# Mutating a minibinder against an iron-sulfur cluster assembly accessory protein

Our target was an iron-sulfur cluster assembly accessory protein from Gammaproteobacteria.

Target sequence: MITVTPAAATQVRTASVQGNAIGLPLRIAIQTKPDGGFHYLMGFDDQEKAGDQKMESEGVTLVVDDASQPLVAGMTLDYVEIDGKLEFVFINPNDPNYRPPQA

Starting minibinder: RARFVPLADVLAKIEEAGVPPYDDPNGWRVYFFELDGRRYAFARRIKGPSFFIAEVDEDDAEDFLAWIRRQ

The two are predicted to dock like this:
């Protein structure tokens, strides 16, 4: 289950208007790198595919392909200020880089 | 926490830098660009409303293209 915060949901709706994709579900996918790290993909998709999981959080309809489903379990999509700039963040306990080291 | 670019920044970057598109034979227009030291791809379907943004390495761009072609 992916959780979308209210701030992230507002920005997803804004992005759907900006990208002329109103009414399309948000697709989230992860490509696993050879070193085990994650590359995230996010977009609006007009096609449903066999094996997709659909869910809704904060008014956002999400779809996740079969391969990505275990990798996004328990993930939160947030929209927060980091270093003076608003960005999406994936808070994902399954990501091996989830907790950066501290010196 | 994995940071991810908002769409507005993608659109601004493409317009500002004049990022040339790559038209994939499977009907996608793909832009590759860098923001804040992170490399991204933006793919928009030529005959439809779908679009995707992905973080990519230069060496992993083909994995993204393979993914987009399955969509």
């Amino acid at each position: 289950m992916i959780t979308v915060t209210p701030a992230a949901a507002t920005q997803v709706r804004t992005a759907s208007v900006q990208g002329n994709a109103i009414g399309l579900p948000l697709r989230i996918a992860i490509q696993t790198k050879p070193d085990g790290g994650f590359h995230y993909l996010m977009g609006f998709d007009d096609q449903e595919k066999a094996g997709d999981q659909k869910m809704e959080s904060e008014g956002v309809t999400l779809v996740v392909d079969d391969a990505s489903q275990p990798l996004v379990a328990g993930m939160t999509l947030d929209y927060v200020e980091i270093d003076g700039k608003l960005e999406f963040v994936f808070i994902n306990p399954n990501d091996p880089n989830y907790r950066p080291p501290q010196a | 926490r994995a940071r991810f670019v908002p769409l507005a920044d993608v659109l601004a970057k493409i317009e500002e830098a004049g990022v040339p598109p790559y038209d994939d034979p499977n009907g996608w227009r793909v832009y590759f660009f860098e923001l804040d030291g992170r490399r991204y791809a933006f793919a928009r379907r030529i005959k439809g409303p779908s679009f995707f943004i992905a973080e990519v390495d230069e060496d992993d761009a083909e994995d993204f293209l393979a993914w987009i072609r399955r969509q």

Every structure here, and the effect of every mutation, came from computational prediction rather than measurement.

## P49→H and D63→K

With P49→H and D63→K, the complex was predicted to be as stable as before. The binder's loop proline had rested against target L24 and D46; histidine instead hydrogen-bonded to target N20 and, through its backbone, D46. In the second helix, K63 kept a backbone hydrogen bond to target Q31 and added a bond to target T32. The new bonds brought no net gain, so we kept the starting design.

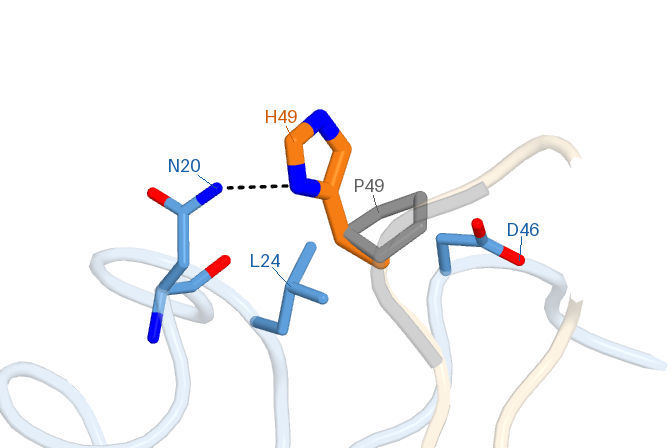
P49→H beside target N20, L24 and D46, with the old side chain gray, the new one orange and target residues blue. These views use one predicted model apiece and draw its polar contacts as dashes; the text goes by what most predictions agree on, which may be fewer bonds.

## F52→N and I53→Y

Incorporating F52→N and I53→Y reduced predicted affinity. Both sat in the binder's fifth strand, where F52 had covered target R27, L41, G43 and D45. Asparagine hardly reached that surface, while Y53 kept the backbone pairing with target M42 and added packing there. The short, polar asparagine was the likelier culprit, though neither mutation was tested alone.

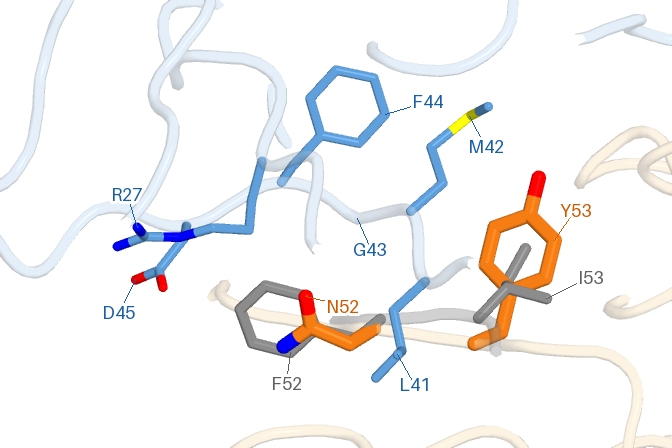
F52→N and I53→Y with target R27 and L41 through D45.

## F4→I and I53→M

Our model suggested that F4→I with I53→M did not affect recognition of the target. In the first strand, isoleucine retained packing against target M42 and F90 but gave it up at Y40 and F88. Both positions kept their backbone hydrogen bonds, to target F88 and M42 respectively, which perhaps mattered more than the aromatic ring.

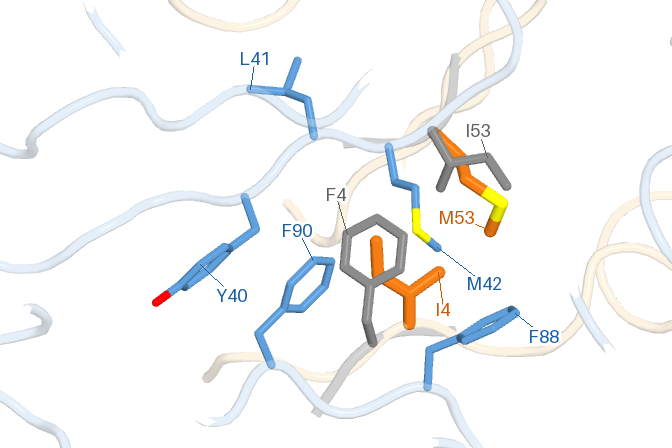
F4→I and I53→M near target Y40, M42, F88 and F90.

## F51→P

Between the best design so far and the F51→P mutant, the better predicted binder was the former, by a wide margin. F51, in the fifth strand, had touched target G19 and F44 and paired with the F44 backbone. The mutant could not be placed reliably on the target. Proline lacks an amide hydrogen and fits strands poorly, so it probably disrupted the pairing as well as removing the aromatic ring.

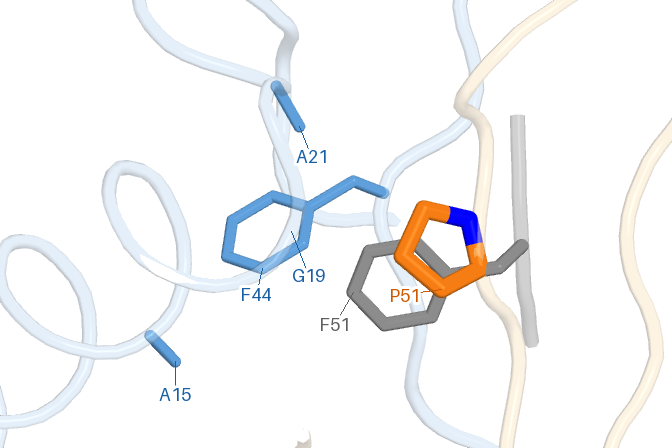
F51→P with target A15, G19, A21 and F44.

## D36→E and S50→Y

With D36→E and S50→Y in place, the modelled binder fell far short of the best design so far. In the binder's loops, D36 had formed a salt bridge with target K85, and S50 had hydrogen-bonded to target D46, including its backbone. No trustworthy arrangement emerged for the mutant. Tyrosine may have been too bulky for serine's place, but we could not rule out the glutamate.

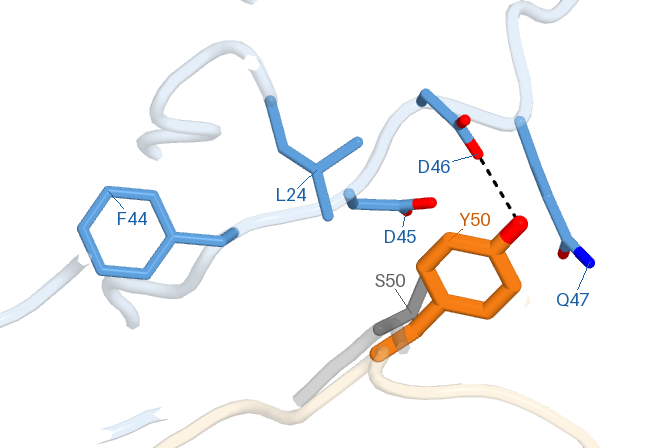
S50→Y with target L24 and F44 through Q47.

## R1→Q

The R1→Q mutant was set against the best design so far, and its computed binding was indistinguishable. The binder's N-terminal arginine had leaned on target I91, whereas glutamine only grazed that region. The contact seemed dispensable.

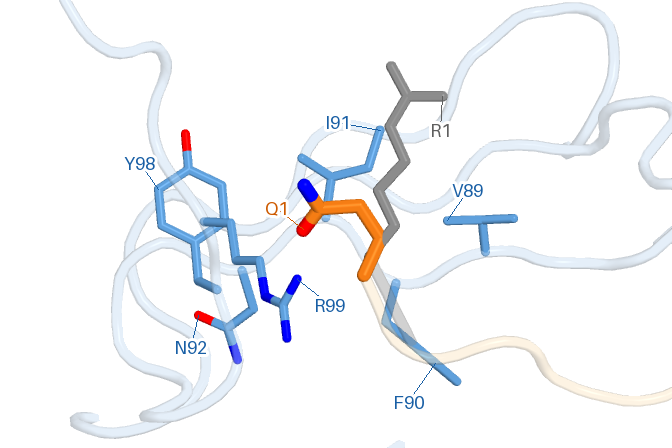
R1→Q near target F90, I91 and R99.

## R1→Y and I53→V

Once the binder acquired R1→Y and I53→V, the predicted stability of the complex stayed about the same. The terminal tyrosine lay against target I82, V89, I91 and P101 and made a backbone hydrogen bond with target R99. Valine preserved the strand pairing with target M42. Notice that a richer set of contacts did not make a better design.

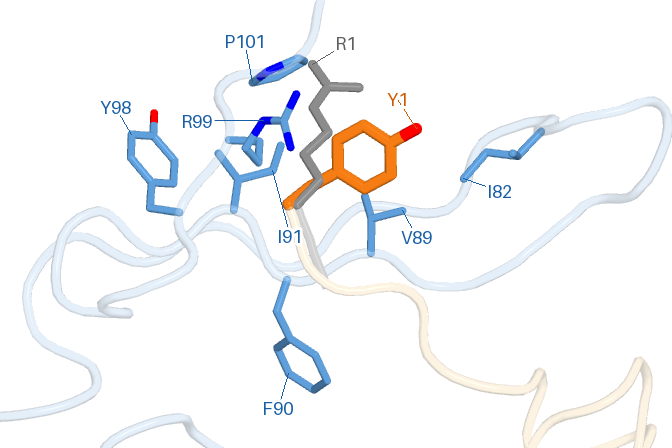
R1→Y among target I82, V89, I91, R99 and P101.

## L7→K

Introducing L7→K lowered the expected affinity. From the binder's first helix, leucine had nestled against A15 and Q18 on a target helix. Lysine met target G19 instead, and binder R3 lost its contacts with target I82 and D83. That helical patch apparently preferred a hydrophobic side chain to a charged one.

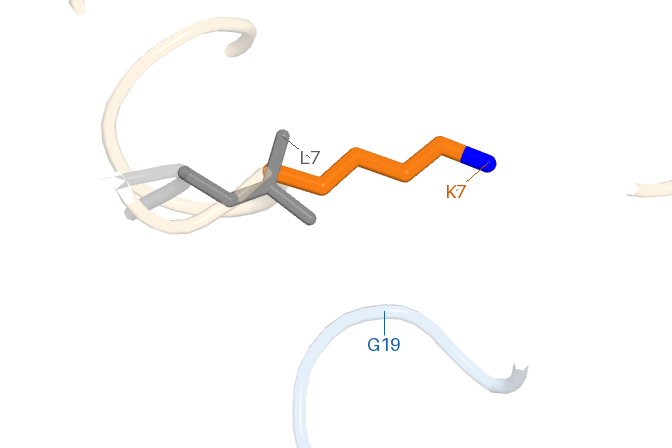
L7→K near target G19, with the old binder superimposed on the new pose.

## F51→I and W67→F

The model indicated that F51→I with W67→F hindered recognition. Isoleucine kept the strand's packing and backbone bond with target F44 but no longer reached G19. In the second helix, phenylalanine held on to target A29 and L41 but lost R27. Each smaller side chain covered less of the target, and either could have been responsible.

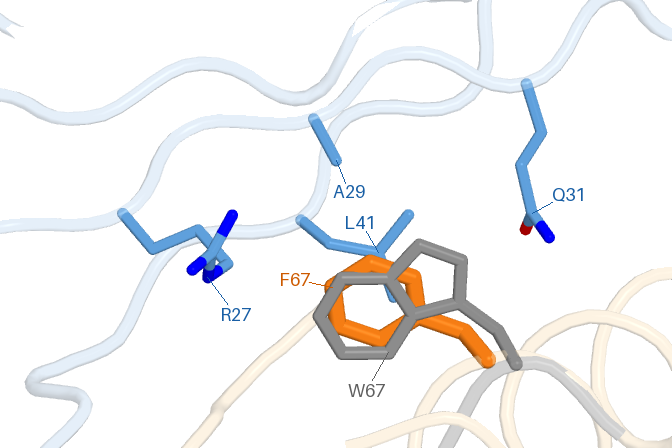
W67→F facing target R27, A29, Q31 and L41.

## F64→W

Given F64→W and the best design so far, the prediction favored the latter. In the second helix, tryptophan kept phenylalanine's contact with target L41 and added H39. Elsewhere, binder R1 lost target I91 and binder R3 lost its salt bridge to target D83. Those losses also occurred in a neutral mutant, so the contacts did not explain the decline.

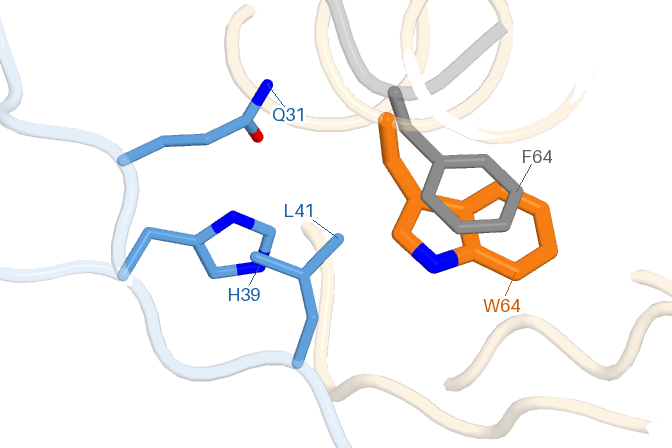
F64→W beside target Q31, H39 and L41.

## D57→E and W67→L

Carrying D57→E and W67→L, the binder was predicted to underperform the best design so far. Glutamate lost the loop's contact with target H39. Leucine touched target Q31 and L41 but left R27 and A29, and binder D63 lost its bond to Q31. This again hinted that tryptophan's broad ring mattered, although again a second mutation clouded the picture.

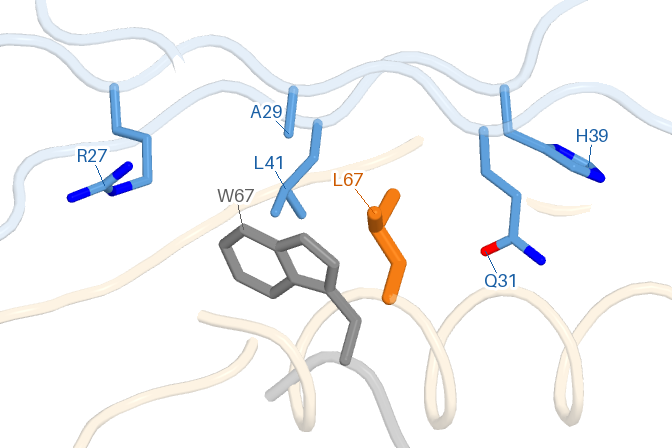
W67→L with target R27, A29, Q31 and L41.

## F4→V

Compared with the best design so far, F4→V showed equivalent modelled binding. Like isoleucine, valine shed the packing against target Y40 and F88 while keeping M42, F90 and the backbone bond to F88. A smaller hydrophobic residue appeared sufficient in this strand.

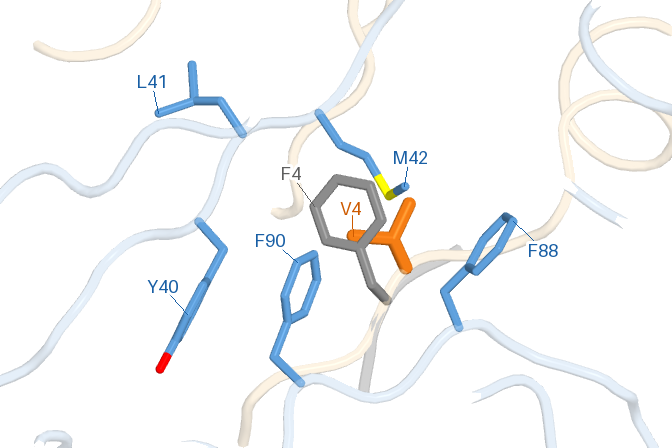
F4→V near target Y40, M42, F88 and F90.

## A54→L

With A54→L, the complex was expected to be less stable. This fifth-strand alanine had sat against target L41, and leucine reached H39 as well. As with F64→W, extra bulk near those two target residues fared worse, possibly because space was tight, though the contacts showed no clear cause.

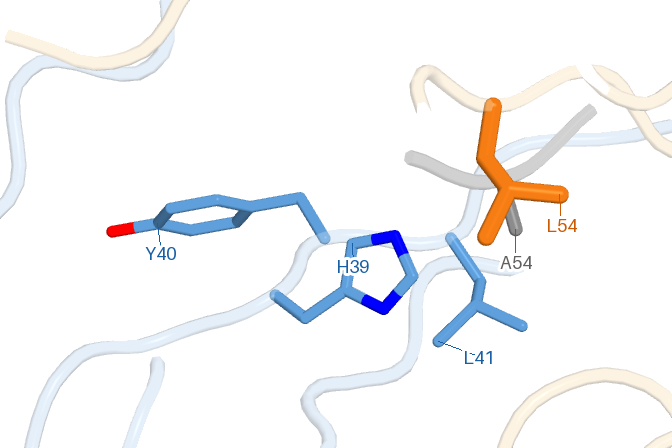
A54→L beside target H39, Y40 and L41.

## A2→F and V56→L

Incorporating A2→F and V56→L weakened computed affinity. In the first strand, phenylalanine retained alanine's packing against target Y40 and backbone bond to F90, and also reached target D95. Loop residue 56 lost only a glancing contact with target H39. These changes offered no obvious explanation.

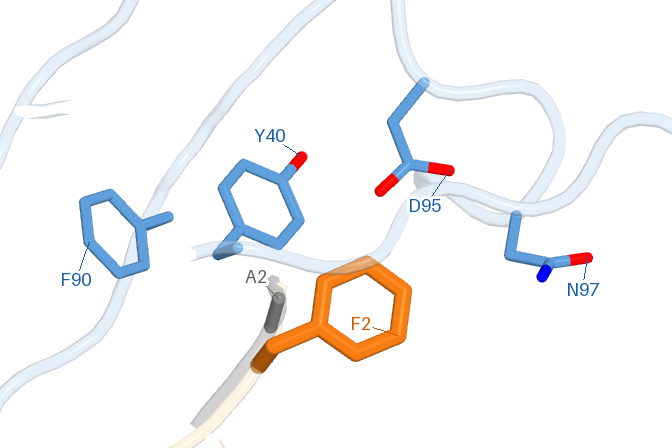
A2→F with target Y40, F90, D95 and N97.

## F52→R and F64→N

Our model suggested that F52→R with F64→N left recognition unchanged. Arginine still lay against target L41 and formed a salt bridge with D45, though close to the target's positive R27. Asparagine gave up position 64's contact with L41. Gains and losses may have cancelled, and the starting sequence remained the best design so far.

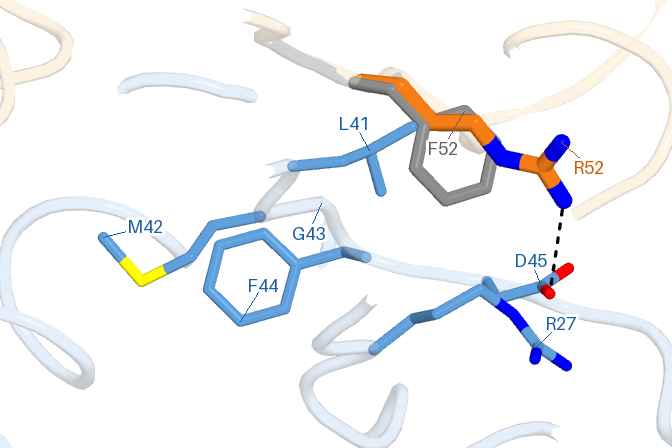
F52→R near target R27, L41 and D45.

## F4→M and F42→Y

Between the best design so far and the mutant with F4→M and F42→Y, the better predicted binder was the mutant. Methionine reproduced phenylalanine's packing against target Y40, M42, F88 and F90 and kept the backbone bond to F88. Binder position 42, in the fourth strand, had no consistent target contact before or after. Methionine's flexibility might have improved the fit, or tyrosine might have helped the binder's fold; the contacts could not tell us. We carried both forward.

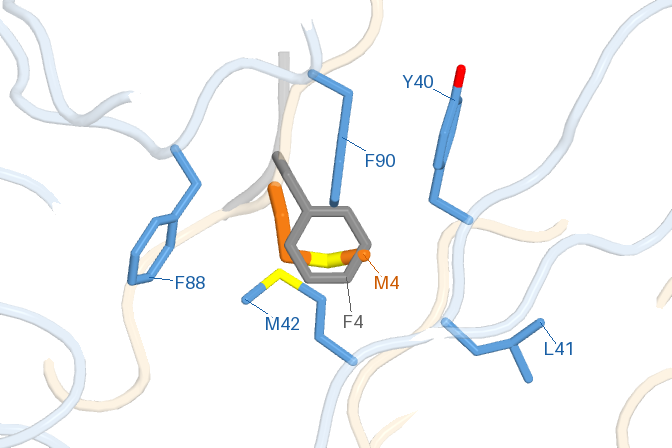
F4→M among target Y40, M42, F88 and F90.

## R1→S

With R1→S added, the binder was predicted to outbind the best design so far. In that design, the terminal arginine had left target I91 and lay near target R99, another positive charge. Serine made no lasting contact, so the benefit plausibly came from relieving repulsion. The earlier glutamine and tyrosine had replaced an arginine that showed no such conflict. We kept this mutation too.

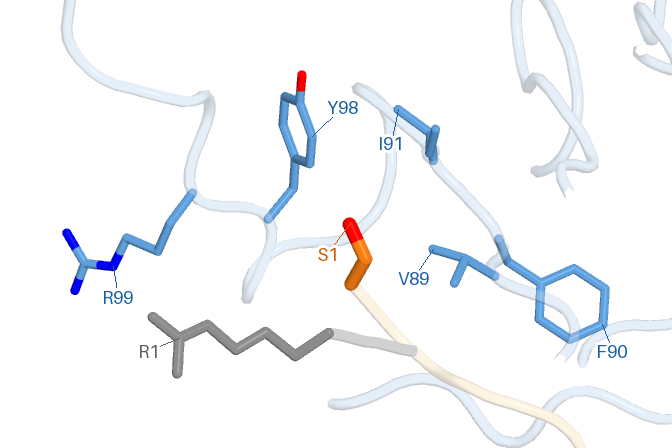
R1→S near target I91, Y98 and R99.

## F52→M

Set against the new best design so far, F52→M was indistinguishable in predicted binding, and we did not retain it. Methionine kept target R27 and G43, exchanging D45 for L41 and M42. A long nonpolar side chain seemed able to stand in for the ring on this strand.

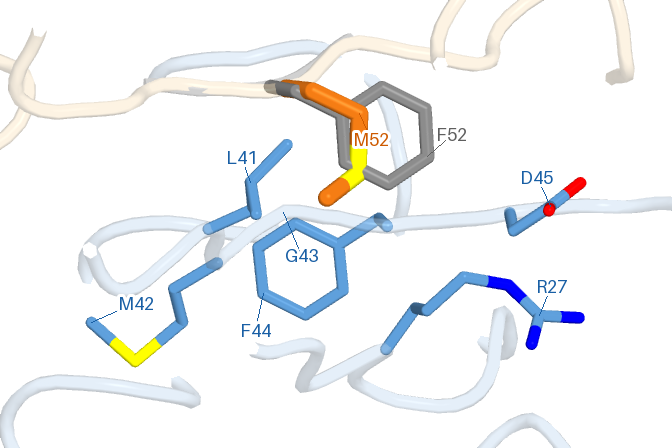
F52→M with target R27 and L41 through D45.

## D60→Q

With D60→Q, the modelled complex was about as stable as before. The loop aspartate had touched and hydrogen-bonded to target H39. Glutamine lay against target K33 instead, while binder D57 picked up a bond to H39, perhaps compensating. We stayed with aspartate.

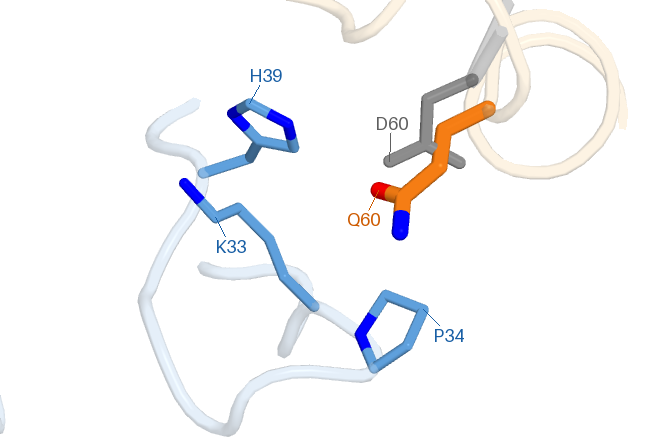
D60→Q near target K33, P34 and H39.

## The design with R1→S, F4→M and F42→Y

The best design overall combined R1→S, F4→M and F42→Y. It was predicted to bind better than the start, through a confidently modelled interface.

Final sequence: SARMVPLADVLAKIEEAGVPPYDDPNGWRVYFFELDGRRYAYARRIKGPSFFIAEVDEDDAEDFLAWIRRQ

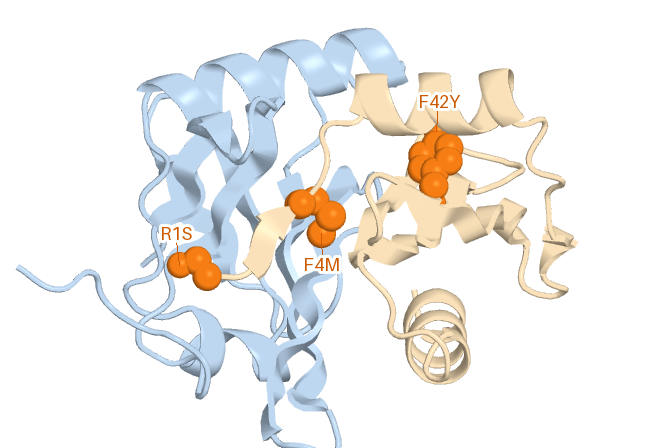
The final complex, with the target pale blue, the binder pale orange and side chains that differ from the start as orange spheres.

So what did this target want? The predictions favored two stretches of backbone pairing: binder positions 2 and 4 with target F90 and F88, and binder positions 51 and 53 with target F44 and M42. Position 4 accepted several hydrophobic side chains, with methionine in the best design. Position 51 did best as phenylalanine, while 52 accepted phenylalanine, methionine or, in a double mutant, arginine, all long enough to reach across the target's surface.

Around those strands, the predictions favored the binder's hydrophobic L7 against the target helix, a small A54 and a small, uncharged residue at position 1. Less certainly, since the evidence came from paired mutations, they favored binder S50 for hydrogen bonding to target D46, and the broad binder W67 over target R27, A29 and L41.

They argued most strongly against proline at binder position 51 and the combination of D36→E with S50→Y. They also disfavored lysine at 7, extra bulk at 54 or 64, and, probably, a positive charge beside target R99. Simply adding contacts was no guarantee of better predicted binding.